Target, an ArsR-family transcriptional regulator from Actinomycetes: MSASAGLSPAATRDTQDLAKVLRVIADPVRLQLIALLADAPDQEACVCDLVEGTGLTQPTISHHLKKIHEVGLLDRERRGVWVYYRLRDGAMDAVAQQFSALGRPGA

Starting antibody Fv: VH: QVQLQQPGTDLVKPGASVKLSCKASGYTDDDYQIHWVKQRPGQGLEWIGNIYPDDGETNQNEKFKNKATLTVDKSSSTAYMHLSSLTSEDSAVYYCAILDPVLTYWGQGTTLTVSS VL: DIVMTQSQKFMSTSVGDRVSVTCKASQNIEKLLAWYQQKPGQSPKALIYSAKKRRSGVPDRFTGSGSGTDFTLTISDVQSEDLTEYFCEQLPILPLTFGGGTKLEIK

Predicted structure:
Amino acid sequence: MSASAGLSPAATRDTQDLAKVLRVIADPVRLQLIALLADAPDQEACVCDLVEGTGLTQPTISHHLKKIHEVGLLDRERRGVWVYYRLRDGAMDAVAQQFSALGRPGA
Amino acid sequence: QVQLQQPGTDLVKPGASVKLSCKASGYTDDDYQIHWVKQRPGQGLEWIGNIYPDDGETNQNEKFKNKATLTVDKSSSTAYMHLSSLTSEDSAVYYCAILDPVLTYWGQGTTLTVSS
Amino acid sequence: DIVMTQSQKFMSTSVGDRVSVTCKASQNIEKLLAWYQQKPGQSPKALIYSAKKRRSGVPDRFTGSGSGTDFTLTISDVQSEDLTEYFCEQLPILPLTFGGGTKLEIK
């Protein structure tokens, strides 16, 4: 795939992907859930623990976690009767690096 | 409003099979689970197993592995439990319930009587 | 399997009393315990999750305590509607297991 002169398709795709992630995490509840996961042992928790920690309903928490998972920030696994979500290693760092790079032309 | 609808009673003969139903409505989590619990008169509660309606995955108590089979009809939001080779020990109330985050929403139970 | 033991099948009490129902797990389950109330002819009702957290709409007179292997449901100022049966349950470890139940009776 040849890019046209002056712009590359990879740069355009990177901003679209980043915007999708930012739209998902631009939510106080979702940021709270990410923070709770980051502070948890092994950066993981079950939905059950997050119900306890937030006081929100299980459907509400499950909805938010699925949105965060869909943009690639979490891993998800059923263990027994509970679903565990884990913050993927380096996922938030990658978002932060992409965001910082927007303010810095290639130097 | 979350509701789990179960038939109230069923009377069957020893050696037969029965299929108990549990129709769920009003719960919005795509990953919800239907749990099945047995209660004999004067005895405690026994967990039989669960099923995820979205993909049909199950976990079952090994005690019931050869007795109960859990299935789901996703289009009607109805879970089923098939009980085979019925004996008098299978006479009980059978509940379905949704986990949130514990067994929170319960059906009214189906009273199964196995009588010769 | 994790065995949940409620050592007293029946307990006698009076309206206005304070009563404690006990539950012992065969292994450490941390705080992963629920309490249920069951009135005759009705399905169980969840009272307590995470050993100590009251479900919405459960009166303040119901208090859960304990962690590890020894758990207690305390009912202060017992009301006539409280004279029914109580079960503990461990989750999420498969298979889910219940205590044998404790029935509170009028003295």

The site had a helical part, including C48, D49, V51, E52, Q58, P59, S62 and K66. Beside it, strands carrying R76, R78, W82, V83 and Y84 flanked the G80–V81 loop. Heavy- and light-chain residues are prefixed H: and L:, numbered sequentially along each chain, and unprefixed residues belong to the target. Each variant was built on and compared with the incumbent, the best design so far. All structures and binding effects were computed, not measured, and may be mistaken.

## Variant 1: H:P101→G, L:L96→Y

H:P101 in CDR-H3 lay against C48 and hydrogen-bonded to W82 through its backbone, while L:L96 in CDR-L3 touched V81. The pair was predicted to bind much more weakly, and no reliable pose emerged. A looser loop or crowding of V81 by tyrosine could have been responsible.

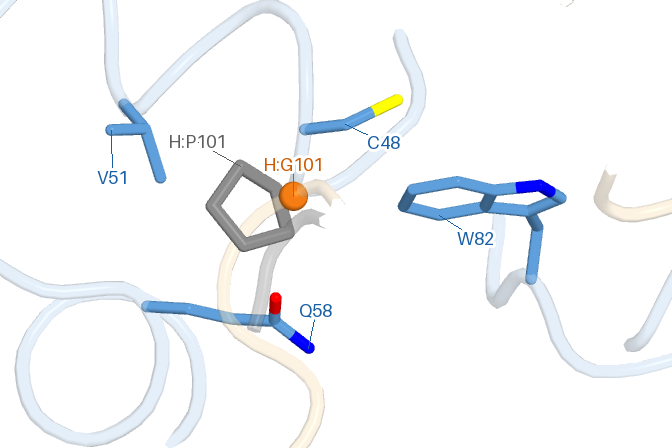
H:P101→G near C48, V51, Q58 and W82, with the old side chain gray, the new one orange and target residues blue. Here and below, any dashes link polar atoms that lie close in one sampled model; the discussion ignores those that don't recur across predictions.

## Variant 2: H:T58→I

This CDR-H2 threonine had no lasting contact with the target. Computed binding went up, and the variant became the incumbent. Isoleucine made no steady contact either, but neighboring H:E57 now packed against R78. Any benefit was probably indirect, through the seating of the loop.

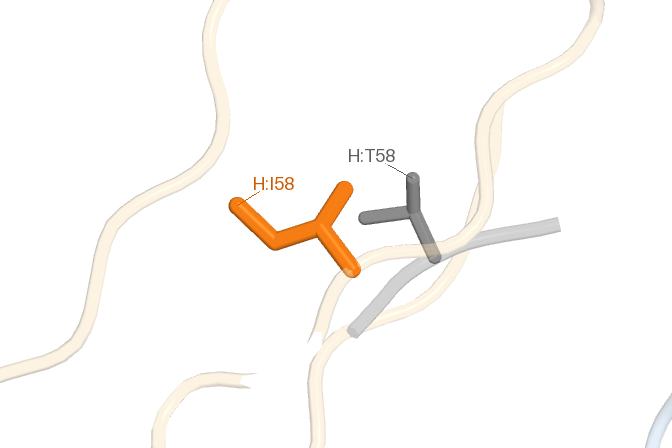
H:T58→I, with no target residue near enough to draw.

## Variant 3: H:D31→K, H:E57→D

H:D31 in CDR-H1 formed a salt bridge with R76, and H:E57 in CDR-H2 both paired with and leaned on R78. The modelled interface deteriorated sharply, leaving no trustworthy pose. Lysine would have brought positive charge toward the arginines, and the shorter aspartate may have struggled to reach R78.

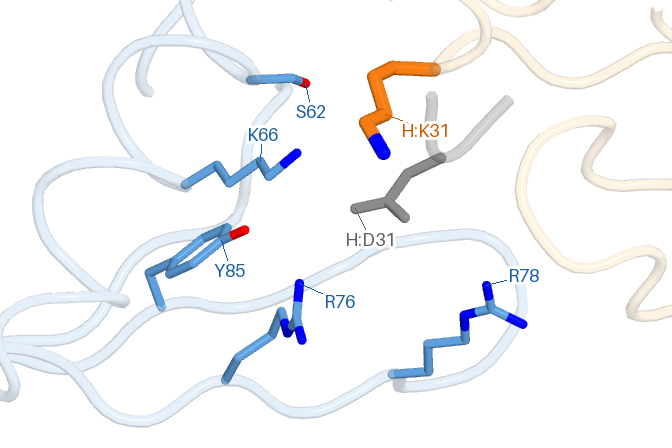
H:D31→K with S62, K66, R76, R78 and Y85.

## Variant 4: H:D29→N, H:D31→P

In CDR-H1, H:D29 touched P59 and hydrogen-bonded to S62, while H:D31 paired with R76. Replacing them was computed to be strongly unfavorable, and the pose became uncertain. The loop had lost negative charge near a basic patch, and proline may also have distorted its backbone.

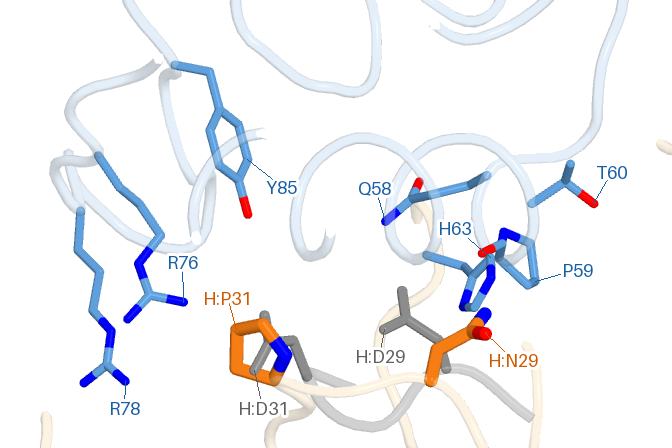
H:D29→N and H:D31→P with Q58, P59, H63, R76 and R78.

## Variant 5: H:V102→G

H:V102 sat in CDR-H3 without a steady target contact. The glycine variant was predicted to bind far more weakly and could not be placed with confidence. Direct contacts did not explain this, though valine may have supported the loop's shape in this incumbent.

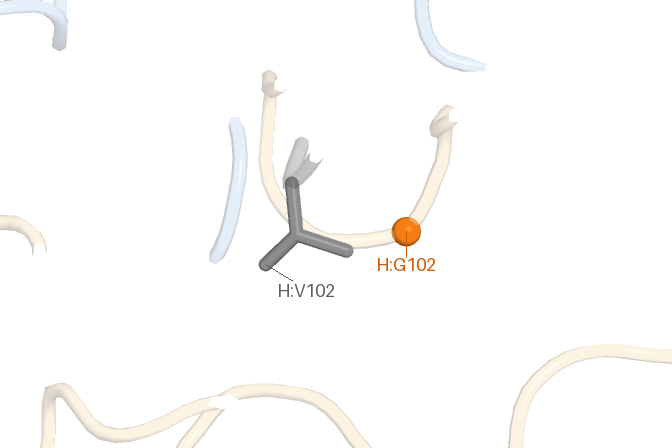
H:V102→G laid onto the earlier design's pose, with no target residue in drawing range.

## Variant 6: H:P101→D

The proline rested on C48, with its backbone bonded to W82. Computed binding fell steeply, and no dependable pose was found. Aspartate replaced a rigid, nonpolar ring with a charge, which this loop apparently accommodated poorly.

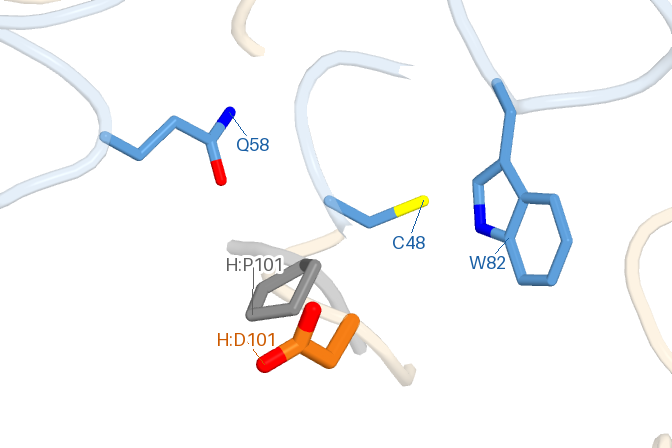
H:P101→D beside C48, Q58 and W82.

## Variant 7: H:D29→F, H:D30→E

H:D29 contacted P59 and S62, whereas H:D30 only grazed K66. The modelled interface deteriorated. Neither new residue held a contact. H:Y32 settled against Q58 and P59, but H:Y27 left P59, and the salt bridges from H:D31 to R76 and L:K31 to D49 disappeared. Phenylalanine could not replace the hydrogen bond to S62, and CDR-H1 seemed to have shifted.

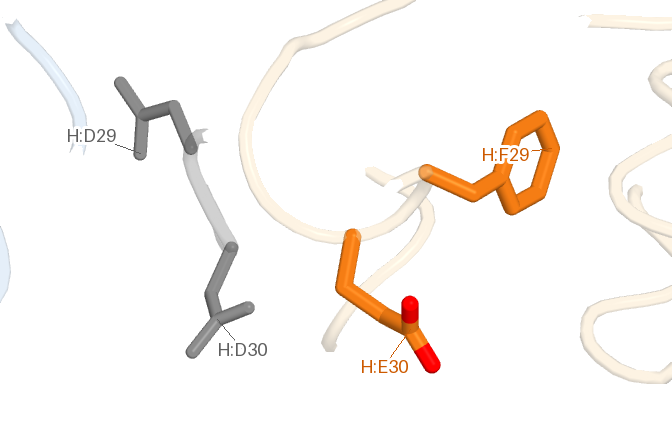
H:D29→F and H:D30→E, with the old binder laid onto the new pose and no target residue close enough to show.

## Variant 8: H:Y27→F, H:N59→Q

H:Y27 in CDR-H1 hydrogen-bonded to Q58 and packed against P59, and H:N59 in CDR-H2 brushed G80. Together the substitutions were computed to be highly unfavorable, with no credible pose. Loss of the tyrosine hydroxyl was one plausible cause, and a longer amide beside G80 was another.

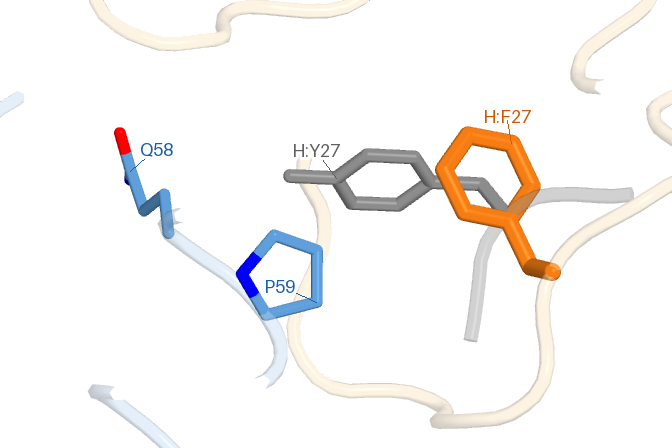
H:Y27→F next to Q58 and P59.

## Variant 9: H:D100→H, L:K31→H

H:D100 in CDR-H3 lay against Q58, and L:K31 in CDR-L1 formed a salt bridge with D49. This variant was predicted to bind more weakly. H:H100 still touched Q58, but the backbone hydrogen bond from H:L99 to Q58 was lost, and L:H31 made no stable contact. A mostly neutral histidine was probably a poor replacement for lysine opposite an acid.

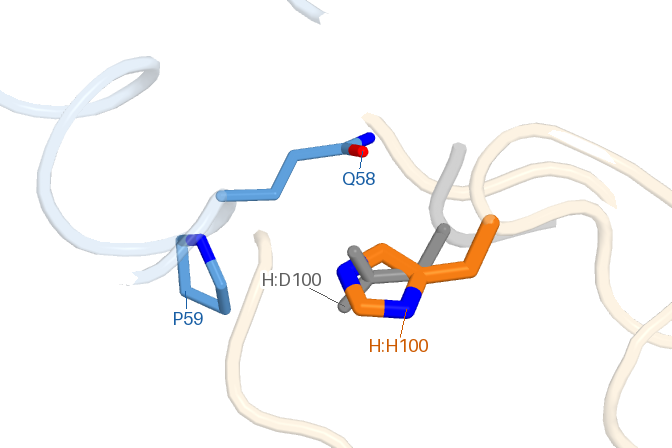
H:D100→H next to Q58 and P59.

## Variant 10: H:Y52→W, L:L32→R

H:Y52 in CDR-H2 packed against R78, and L:L32 in CDR-L1 against W82. The modelled interface improved, and both substitutions entered the incumbent.

H:W52 spanned R78 and V81, while L:R32 stayed on W82 and formed a salt bridge with D49. H:N59 gained a hydrogen bond to the G80 backbone, and framework L:Y49 met V51 and E52. In exchange, L:K31 lost its bridge to D49, L:K53 its bridge to E52, and H:E57 its packing on R78. The broader indole and an arginine able to engage both an aromatic ring and an acid seemed well matched, though their contributions were not separated.

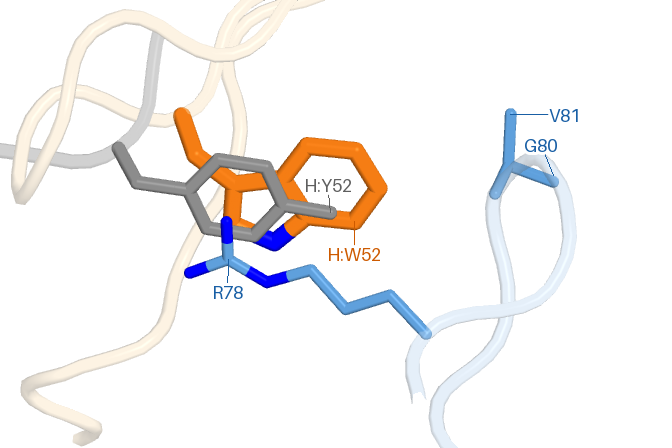
H:Y52→W with R78, G80 and V81.

## Variant 11: H:P101→D, H:V102→G

H:P101 now touched C48 and V51, and H:V102 still had no steady partner. Computed binding was essentially unchanged, so the incumbent stayed. H:D101 packed against C48 and W82, and H:G102 remained out of contact. New links from H:D29 to Q58, L:K53 to E52 and the L:L91 backbone to W82 apparently offset the loss of the H:D29–K66 salt bridge and of L:Y49 packing. Each substitution alone had been strongly unfavorable in the earlier model, so context mattered.

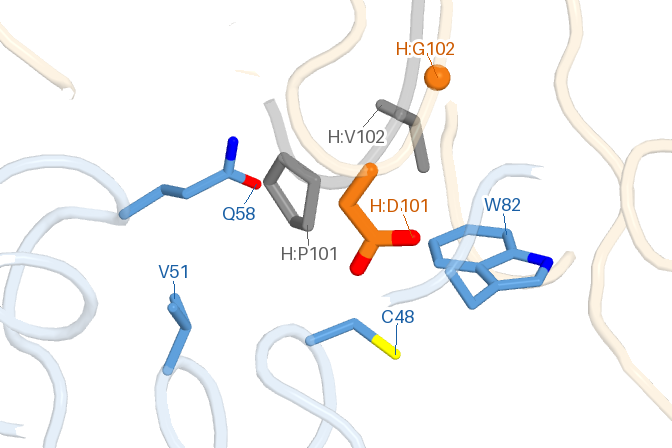
H:P101→D and H:V102→G with C48, V51, Q58 and W82.

## Variant 12: H:T28→Q, H:P101→D

H:T28 in CDR-H1 skimmed P59, and H:P101 lay on C48 and V51. Computed binding dropped a long way. H:Q28 found no partner, and H:D101 traded the proline's packing for a backbone hydrogen bond to Q58. L:K31 and L:Y49 both let go of E52, and L:Y49 also left V51, suggesting a loosened hold on that helix.

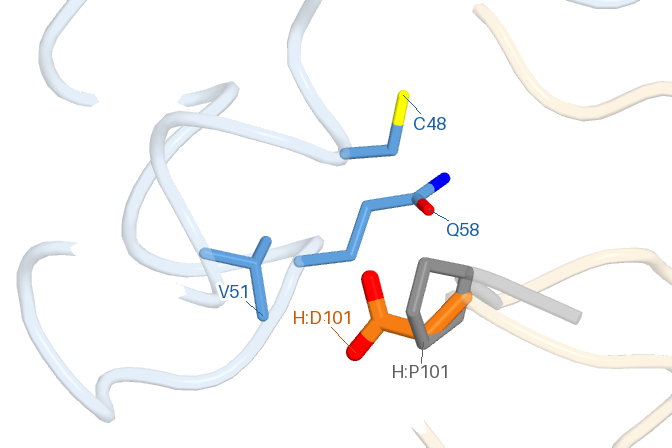
H:P101→D near C48, V51 and Q58.

## Variant 13: H:P53→V, H:P101→D

H:P53 in CDR-H2 had no regular target contact, while H:P101 touched C48 and V51. The modelled interface deteriorated severely. H:V53 remained out of contact, and H:D101 kept V51 and bonded to Q58 through its backbone. L:K53 paired with E52, but H:D29 lost P59, S62 and K66. Removing H:P53 may have disturbed the adjacent CDR-H1.

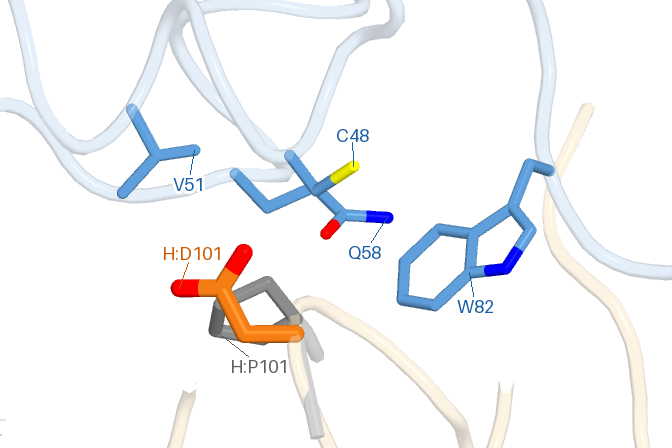
H:P101→D among C48, V51, Q58 and W82.

## Variant 14: H:P101→D

The proline on C48 and V51 was replaced alone, this time in the incumbent carrying H:W52 and L:R32. The substitution was computed to be unfavorable. A backbone hydrogen bond to Q58 took the place of its packing, H:Q33 stopped packing against V81, and L:Y49 left V51 and E52.

By comparison, H:V102→G had compensated in variant 11, perhaps by letting the loop bend to keep aspartate against C48. H:T28→Q and H:P53→V each appeared to have deepened the loss.

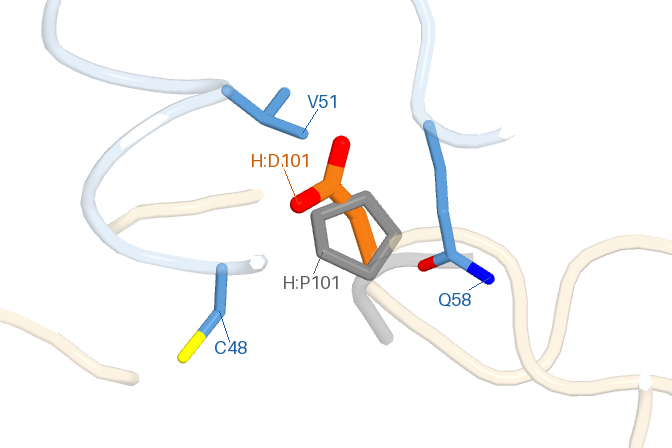
H:P101→D with C48, V51 and Q58.

## Variant 15: H:D31→G, L:L91→F

H:D31 formed salt bridges with R76 and R78, while L:L91 in CDR-L3 made only glancing contact with W82. The variant was predicted to bind much more weakly. L:F91 packed against W82, but H:G31 touched nothing consistently, and H:D29 lost its bridge to K66. Aromatic packing probably could not repay the missing carboxylate, although H:D31 was never changed alone.

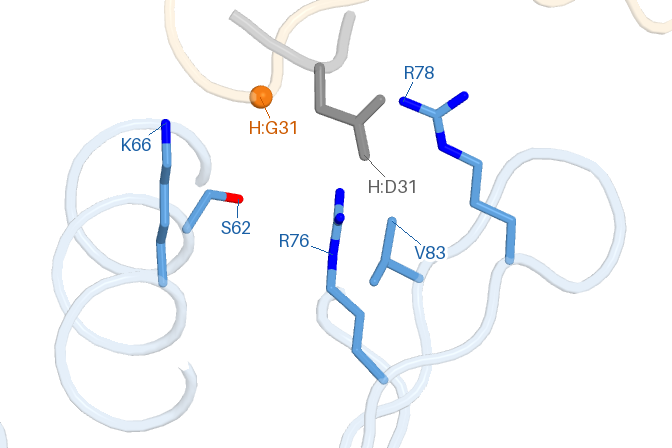
H:D31→G with S62, K66, R76, R78 and V83.

## Variant 16: H:D100→E, L:K31→E

H:D100 rested on Q58, and L:K31 packed and paired with E52. Computed binding went down sharply. H:E100 reached Q58 and P59, but L:E31 lost contact and L:Y49 came away from V51 and E52. Repulsion from the acidic helix was a likely cause. The H:L99 backbone bond to Q58 also vanished, as in variant 9, hinting that a larger residue at H:100 displaced the loop.

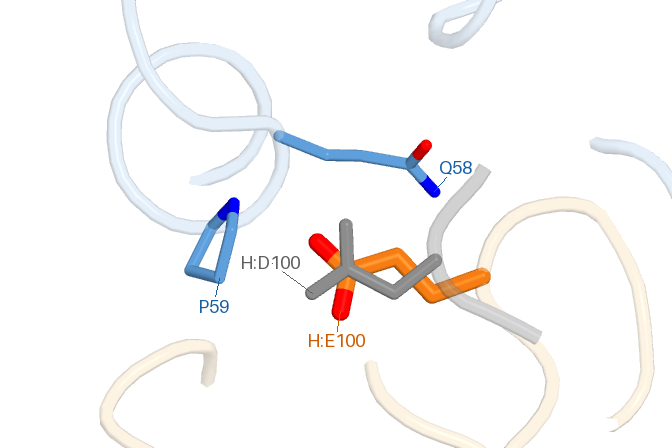
H:D100→E beside Q58 and P59.

## Variant 17: H:D29→H

The aspartate packed against P59, hydrogen-bonded to S62 and formed a salt bridge with K66. Histidine was computed to be very unfavorable, and it retained only the P59 contact. H:D100 gained P59, but H:Y27 lost it and L:Y49 left E52. This lone substitution suggested that a compact carboxylate, able to serve both serine and lysine, mattered here.

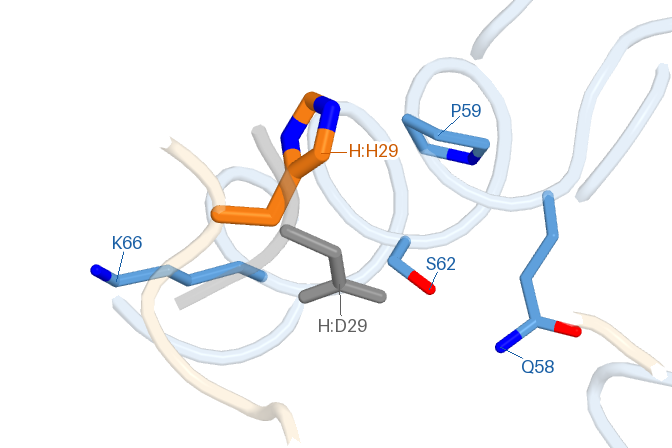
H:D29→H with Q58, P59, S62 and K66.

## Variant 18: H:Y32→L, L:P92→D

H:Y32 in CDR-H1 had no persistent target contact, and L:P92 in CDR-L3 packed against W82. The variant was predicted to bind more tightly and became the incumbent.

H:L32 made no steady contact, and L:D92 only brushed W82. Elsewhere, H:D29 gained a hydrogen bond to Q58, H:D30 packed against K66, and H:D31 bonded to S62. The H:D29–K66 and H:D31–R78 salt bridges were lost, as was H:Q33 packing on V81. The smaller leucine may have let CDR-H1 reseat, but neither substitution was tested alone.

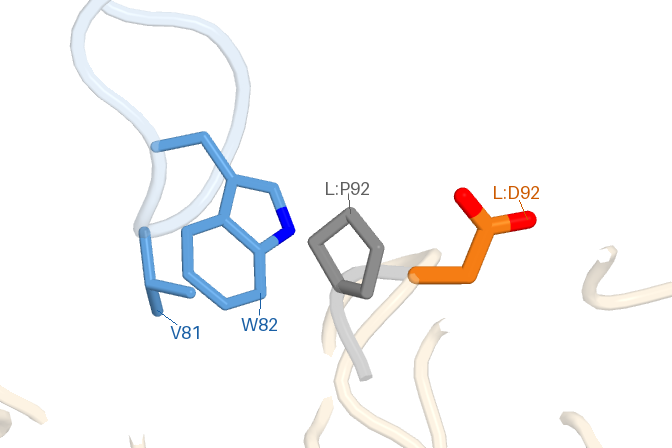
L:P92→D beside V81 and W82.

## The final design and the target's preferences

Variant 18 was the best overall, carrying H:Y32→L, H:Y52→W, H:T58→I, L:L32→R and L:P92→D. It was predicted to bind far more tightly than the start, with a confidently modelled interface.

Final sequence: VH: QVQLQQPGTDLVKPGASVKLSCKASGYTDDDLQIHWVKQRPGQGLEWIGNIWPDDGEINQNEKFKNKATLTVDKSSSTAYMHLSSLTSEDSAVYYCAILDPVLTYWGQGTTLTVSS VL: DIVMTQSQKFMSTSVGDRVSVTCKASQNIEKRLAWYQQKPGQSPKALIYSAKKRRSGVPDRFTGSGSGTDFTLTISDVQSEDLTEYFCEQLDILPLTFGGGTKLEIK

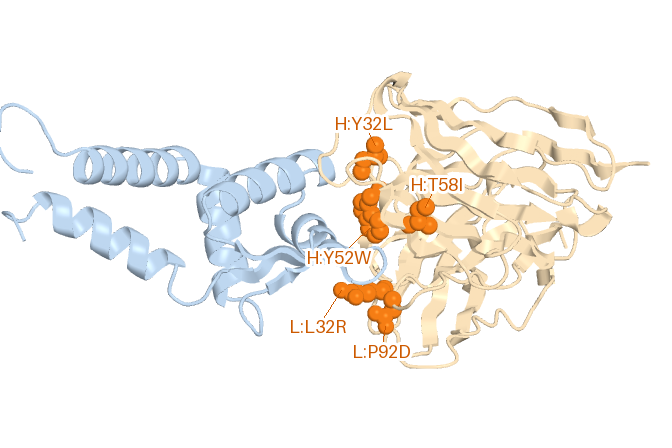
The final complex, with the target pale blue, the binder pale orange and side chains differing from the start as orange spheres.

The predictions favored acids facing the target's basic patch: H:D30 at K66, H:D31 at R76, and H:D54, H:D55 and H:E57 around R78. Along Q58, P59 and S62, they favored the compact hydrogen-bonding H:D29, with H:Y27, H:D100 and the H:L99 backbone alongside.

Around V81, the preferred surface was largely nonpolar, formed by H:W52, H:H35, H:L99 and L:L96, with H:Q33 bonding to the target backbone. L:L94 covered G80, L:L91 met W82, and H:P101 sat on C48. The light chain did best in the models with positive side chains: L:K31 paired with E52, and L:R32 lay against W82, ending with a hydrogen bond to Y84.

The predictions argued against removing the acids at H:29 or H:31, losing the positive charge at L:31, enlarging H:D100, or replacing H:P101 without a compensating change. Several of these lessons rested on paired substitutions. Positions without direct contacts also called for care, since changing them moved computed binding in both directions.